The target is a tail protein from a bacteriophage of Enterobacterales, or possibly one domain of it. Its binding site spans helices, strands and loops, and mixes hydrophobic side chains with charged and polar ones.

Target sequence: MIWQPEFTDKTLSRKPGAVQRLGFNEEWNGVTKNKEYDYQDVFSHVCLQSGVTDFSASAGQCLKWSHYFQPYFENILECRVWVTVGQLWKQERFIYNPSVADFQRWSEKGIQPEDFRHHSGFNFHAWLTTENGVIVDVSFMSTLSRRLPEHLSEVSGSVIIGPPEMVLPEHKYVPMIVGQRIVEKIEKRSFIDFLAHDDIDLYTVPAI

Starting 68-residue minibinder: MYEIAYFPRLTSEEVERVARALRYLLTDYEPFGDNDPARIAERRRRRAGWRVRAEEHPDGSWEFWFEA

Predicted starting complex, target first:
């Protein structure tokens, strides 16, 4: 069920859906025209500017880490970049399948103590989406590495950057909330802080 | 297909271990742990021609990606 509220219909037109359906648009003149500018170079500059080079701590903290790094990626890529929250699928099976009702409740009342479960955290994924459809996922590989250390320990701290059809085979990112502003509004209404606004927050604020 | 991370200087054996982990993600990984041998076997066939590529960059970092 898509619930991408007033964002998709009024503010961002087709951008969130277009990002997931269209993939990389060759005619976008910023990133595509700078083919010599590879994604590893982007990531290296983000690390240099932020002072963060070890992303393994992002495991299980997708929203906080995506929110913190949004302005760094926006500055380095020189295009609009949005914090994005939604579903993640592999083939026909969901990895994260958040409820529309949960997002509606959180938008109205914030995260409240009853929203916490005893296990595993919240059932959503968060990442960054650029205006031309590139996915930046700073946390998912570290999350996988932590959950399957016997097979995936070596990929801890790696970051995913690329067009949606090319970043992870058979995975699909499905946006439901797009924009750092709506996520910040949810935090302001919540009984706890869960976003990082500086580097101390990144390592001390609880993650959802 | 890109997966990009900063890996400070890796030995040849470490590059091979990362590539092996990425191959596992490409073929064997099941998100909910219900390992169905038939699904894994099908995915291994479908991805048999795929390669994990690796490139060292001038700053000593390594970039890995999947190539069909």
């Amino acid at each position: 069920m898509i619930w991408q509220p007033e964002f998709t219909d009024k503010t961002l037109s087709r951008k969130p859906g277009a990002v997931q359906r269209l993939g990389f648009n060759e005619e976008w003149n910023g990133v595509t025209k700078n083919k010599e500018y590879d994604y590893q170079d982007v990531f290296s500059h983000v690390c240099l500017q932020s002072g963060v080079t070890d992303f393994s701590a992002s495991a299980g903290q997708c929203l906080k880490w995506s929110h913190y790094f949004q302005p760094y990626f926006e500055n380095i890529l020189e295009c609009r970049v949005w914090v994005t929250v939604g579903q993640l699928w592999k083939q026909e099976r969901f990895i994260y399948n958040p409820s529309v009702a949960d997002f509606q409740r959180w938008s109205e009342k914030g995260i409240q103590p009853e929203d916490f479960r005893h296990h595993s955290g919240f059932n959503f994924h968060a990442w960054l989406t650029t205006e031309n459809g590139v996915i930046v996922d700073v946390s998912f590989m570290s999350t996988l590495s932590r959950r399957l250390p016997e097979h995936l320990s070596e990929v801890s701290g790696s970051v995913i950057i690329g067009p949606p059809e090319m970043v992870l085979p058979e995975h699909k990112y499905v946006p439901m909330i797009v924009g750092q502003r709506i996520v910040e509004k949810i935090e302001k209404r919540s009984f706890i802080d869960f976003l990082a606004h500086d580097d101390i927050d990144l390592y001390t604020v609880p993650a959802i | 297909m890109y997966e990009i991370a900063y890996f400070p200087r890796l030995t040849s054996e470490e590059v091979e271990r990362v590539a092996r982990a990425l191959r596992y993600l490409l073929t064997d990984y099941e998100p909910f742990g219900d390992n169905d041998p038939a699904r894994i076997a099908e995915r291994r066939r479908r991805r048999a021609g795929w390669r994990v590529r690796a490139e060292e960059h001038p700053d000593g970092s390594w970039e890995f990606w999947f190539e069909a």

All structures and binding changes described here are computational predictions, not experimental observations. Each step compares a substitution with the parent, the best-ranked design up to that point.

The R43E change seems to hurt predicted binding. In the parent, Arg43 on the binder's second helix hydrogen-bonds to target Gln91, although it lies near the like-charged target Lys90. Glutamate might be expected to suit that lysine, but the variant cannot be placed reliably on the target, so its contacts offer no explanation.

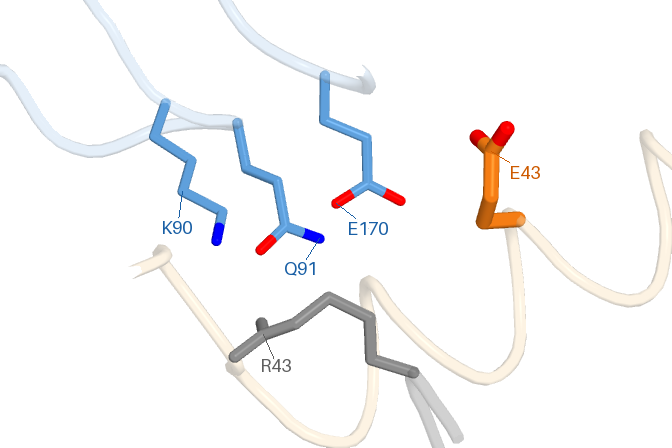
R43E overlaid on the parent's pose near target Lys90, Gln91 and Glu170, with the old side chain gray, the new one orange and target residues blue. These views use one predicted model apiece and draw its polar contacts as dashes; the text goes by what most predictions agree on, which may be fewer bonds.

The Y24I variant is predicted to bind the target worse. Tyr24, on the binder's first helix, rests against target His151 and Leu152, whereas the isoleucine variant has no well-defined binding mode. A shorter, branched side chain may be unable to replace the ring's broad surface.

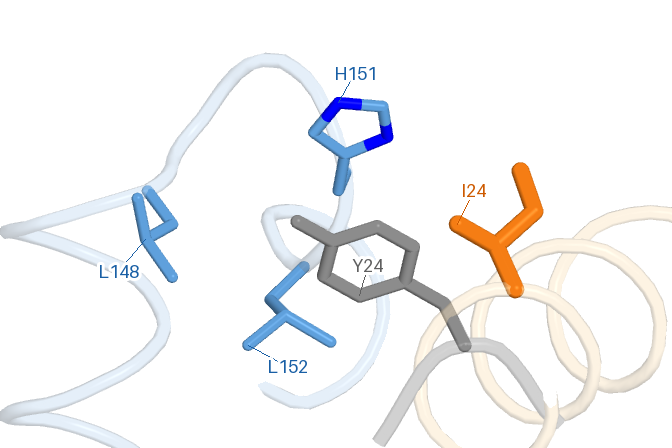
Y24I overlaid on the parent's pose near target Leu148, His151 and Leu152.

For Y24K, the model expects binding to fall. Lysine puts a flexible, charged chain in place of the same ring, and the binder's placement again becomes uncertain. Together, the two substitutions suggest that neither hydrophobicity nor length alone satisfies this target loop.

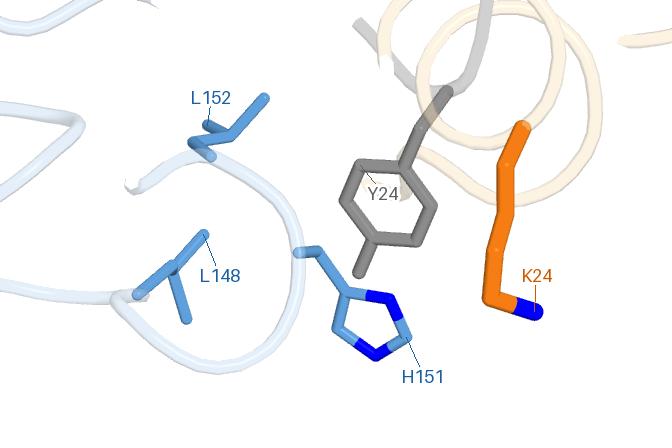
Y24K overlaid on the parent's pose near target Leu148, His151 and Leu152.

In our calculations, Y29D is predicted to weaken binding. Binder loop residue Tyr29 lies against target Lys90, Leu144 and Leu148, and its backbone hydrogen-bonds to that lysine. No dependable complex emerges with aspartate, which is probably too small and too polar for the leucine surface.

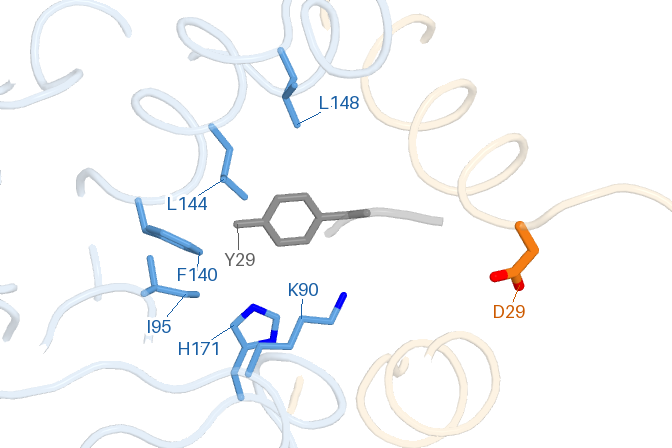
Y29D overlaid on the parent's pose near target Lys90, Leu144 and Leu148.

The E3L change seems to help predicted binding. Glu3, on the binder's first strand, only grazes target Ile160, while leucine packs against target Met141. A nonpolar side chain plausibly suits this hydrophobic patch because it can be buried without stripping water from a charge. This variant becomes the parent.

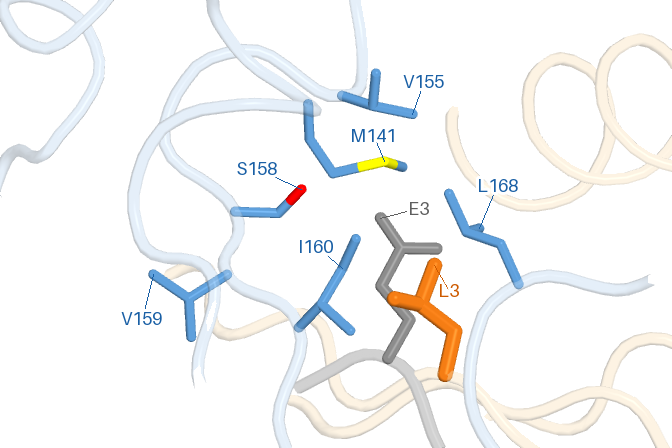
E3L with target Met141, Val155, Ser158 and Ile160.

The Y6R variant is expected to bind about as well as the parent. Binder loop residue Tyr6 packs against target Phe43 and Cys47, whereas arginine merely brushes target Phe43, Gly157 and Ser158. Binder Ser61 also loses its hydrogen bond to target Gln40, and binder Asp59 approaches the like-charged target Asp41. These changes do not explain the tolerance, and the parent keeps tyrosine.

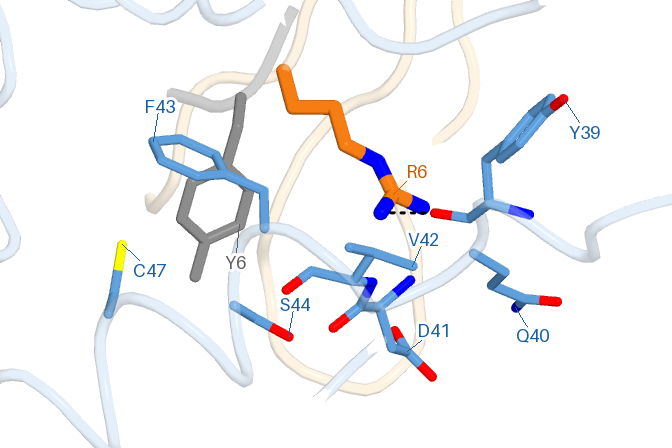
Y6R with target Gln40, Asp41, Phe43 and Cys47.

For R47Y, the model expects binding to rise sharply. Arg47, on the binder's second helix, forms a salt bridge with target Glu170. Tyrosine hydrogen-bonds to that glutamate and packs against both it and target Pro169. Elsewhere, binder Leu25 gains a backbone hydrogen bond to target Lys90, binder Arg43 packs against the same lysine, and binder Arg39 forms a salt bridge with target Glu92. The ring may seat the helix better by adding packing while preserving a polar link. The substitution is carried forward with E3L.

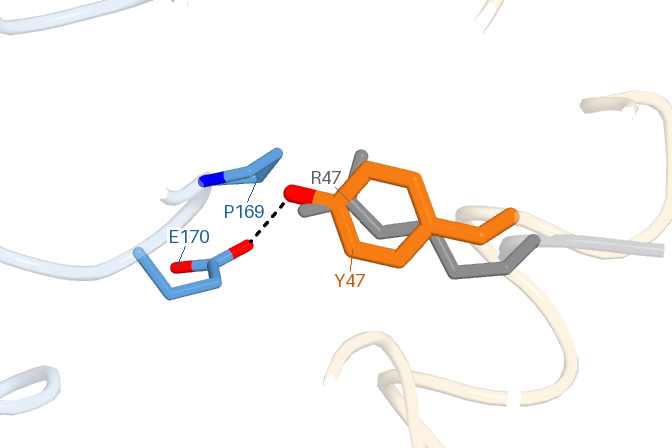
R47Y with target Pro169 and Glu170.

In our calculations, L25A is predicted to weaken binding. Leu25, on the binder's first helix, contacts target Met141, and alanine loses this packing while keeping the backbone hydrogen bond to target Lys90. Binder Leu26 gains a similar bond, but binder Asp34 and Phe66 no longer pack against target Arg93 and Pro169, respectively. Backbone bonding apparently cannot make up for the missing nonpolar bulk.

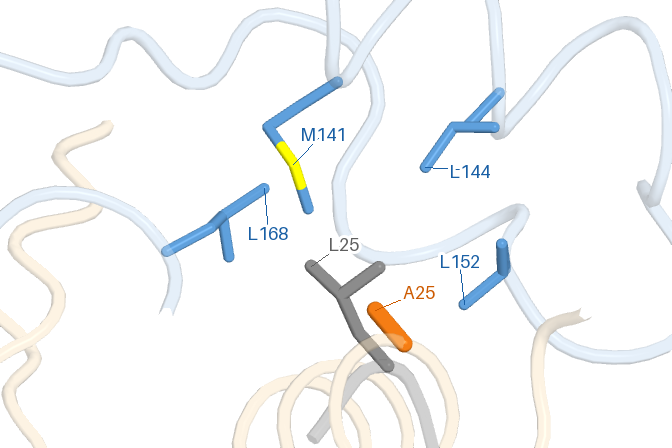
L25A with target Met141, Leu144, Leu152 and Leu168.

The R46K change seems to do little to predicted binding. Arginine and lysine at this position on the binder's second helix both form a salt bridge with target Glu170, suggesting that either positive group serves. The parent retains arginine.

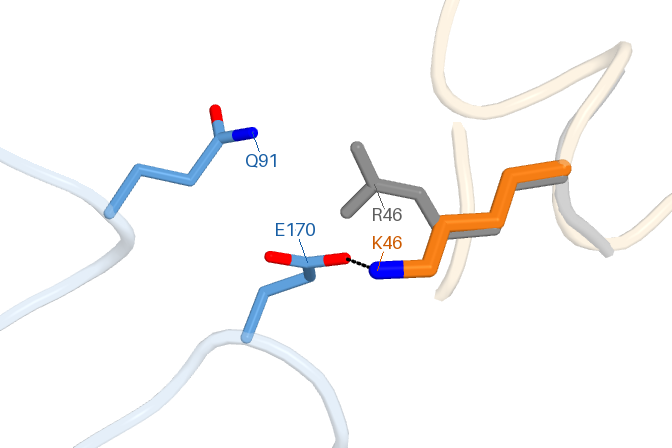
R46K with target Gln91 and Glu170.

The D59A variant is predicted to bind the target about as well. Binder loop residue Asp59 hydrogen-bonds to target Ser44, which alanine scarcely reaches. Binder Leu25 gains packing with target Leu144, while binder Tyr47 loses it with target Pro169. The hydrogen bond may be worth little because water can replace it. The substitution is not kept.

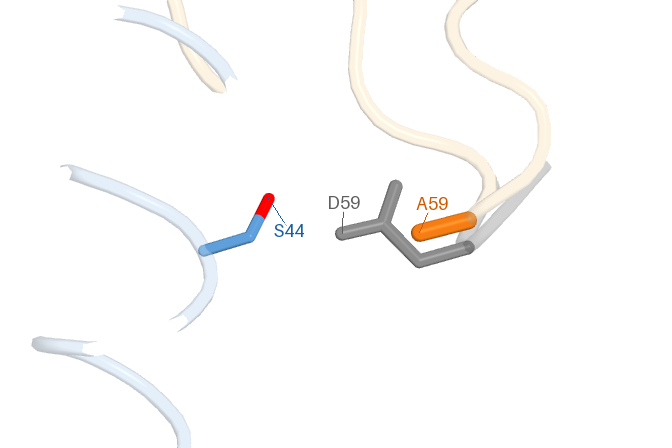
D59A with target Ser44.

For A21Y, the model expects binding to fall steeply. Ala21, on the binder's first helix, sits against target Leu152, and the tyrosine variant has no trustworthy placement. Where a methyl group already reaches the target, a large ring probably has too little room.

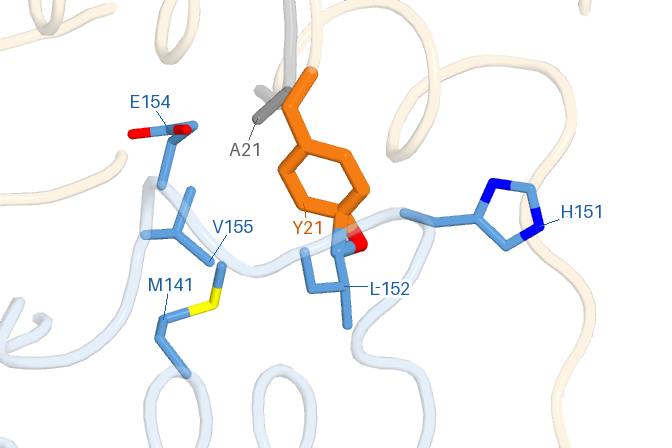
A21Y overlaid on the parent's pose near target Leu152, Glu154 and Val155.

In our calculations, P31E is predicted to weaken binding greatly. Binder loop residue Pro31 nestles against target Lys90 and Ile95. Glutamate keeps only the isoleucine contact and adds a salt bridge with target Arg147. Target Lys90 also loses its hydrogen bond to the backbone of binder Leu25 and its packing with binder Arg43. Proline's rigidity may organize the binder around this lysine, which appears to matter more than the new charge pair.

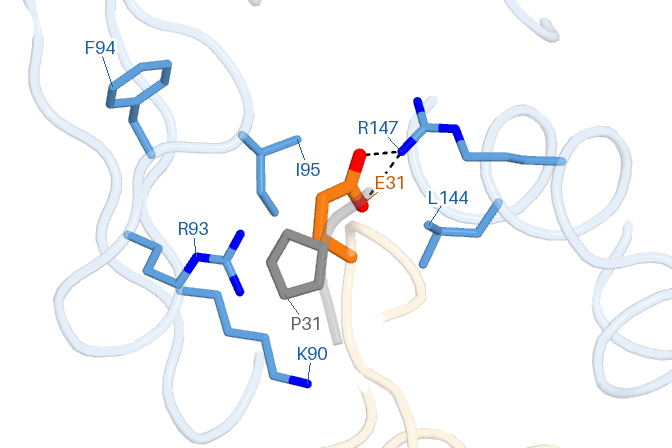
P31E with target Lys90, Ile95 and Arg147.

The R46P change seems to hurt predicted binding severely. The salt bridge from binder Arg46 to target Glu170 disappears, and proline makes no lasting contact. Binder Asp34 also loses its salt bridge, backbone hydrogen bond and packing with target Arg93. New contacts from binder Tyr2 to target Pro169, and from binder Leu3 to target Tyr39 and Met166, do not compensate. Unlike the tolerated lysine, proline removes the charge and may distort the helix, effects that this step cannot separate.

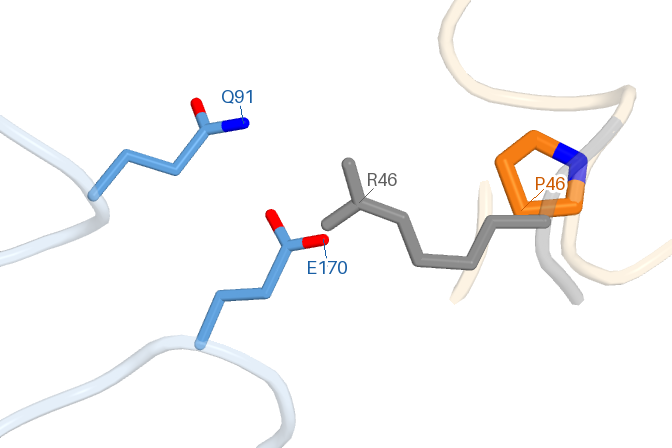
R46P with target Gln91 and Glu170.

The I4P variant is expected to bind the target worse. Ile4, on the binder's first strand, lies against target Gln40 and Phe43, whereas proline has no consistent contact with the target. Its constrained backbone and missing amide hydrogen probably suit a strand poorly.

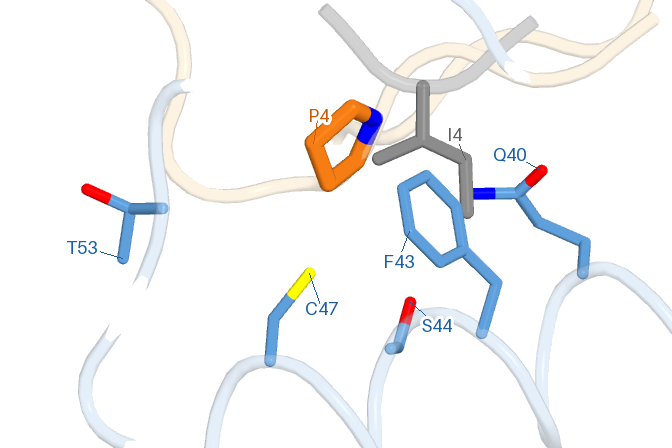
I4P with target Gln40, Phe43 and Ser44.

For I4L, the model expects binding to rise. Leucine keeps isoleucine's contacts with target Gln40 and Phe43, reaches target Tyr39 and Ile161, and forms a backbone-to-backbone hydrogen bond with target Val159. Binder Met1 gains a similar bond with target Met166 and packs against target Ile160 and Val167, although binder Val18 and Tyr47 lose packing with target Glu154 and Pro169, respectively. Branching farther from the backbone may let the binder's strand pair more closely with the target's. The substitution is kept.

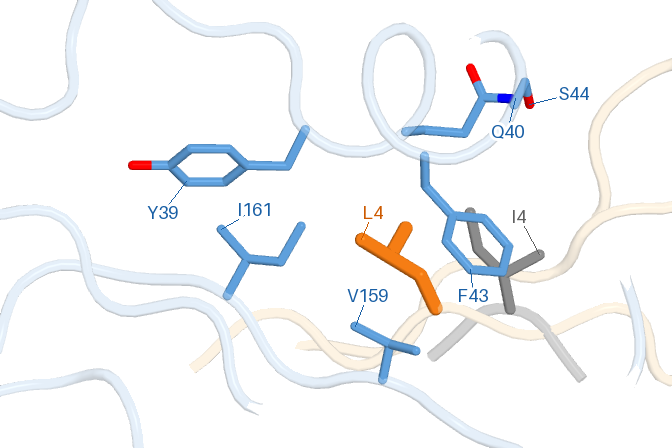
I4L with target Tyr39, Gln40, Phe43, Val159 and Ile161.

The best design in the series is E3L+I4L+R47Y, which is predicted to bind far better than the starting design and has a confidently modelled interface.

Final sequence: MYLLAYFPRLTSEEVERVARALRYLLTDYEPFGDNDPARIAERRRRYAGWRVRAEEHPDGSWEFWFEA

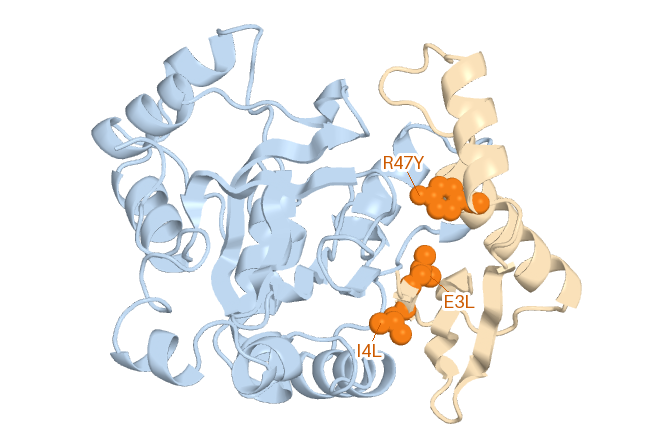
The final complex, with the target pale blue, the binder pale orange and the E3L+I4L+R47Y side chains as orange spheres.

Against this target, the predictions favor a binder whose first strand pairs with target Val159 and Ile161 and carries nonpolar side chains. Leucine at binder position 3 covers target Met141 and Ile160, and leucine at position 4 fits against target Tyr39 and Phe43. On the binder's first helix, they favor a small residue at 21, an aromatic ring at 24 and aliphatic bulk at 25, followed by tyrosine at 29 and proline at 31 beside target Lys90. Target Glu170 is best served by a positive charge at binder position 46 and by tyrosine at 47, which both packs and hydrogen-bonds. Binder positions 6 and 59 tolerate the one substitution tried at each.

The predictions disfavor acidic residues at binder positions 29, 31 and 43, despite the nearby target Lys90. They also argue against proline at binder positions 4 and 46, a bulky ring at 21, and removal of the packing surface at 24 or 25.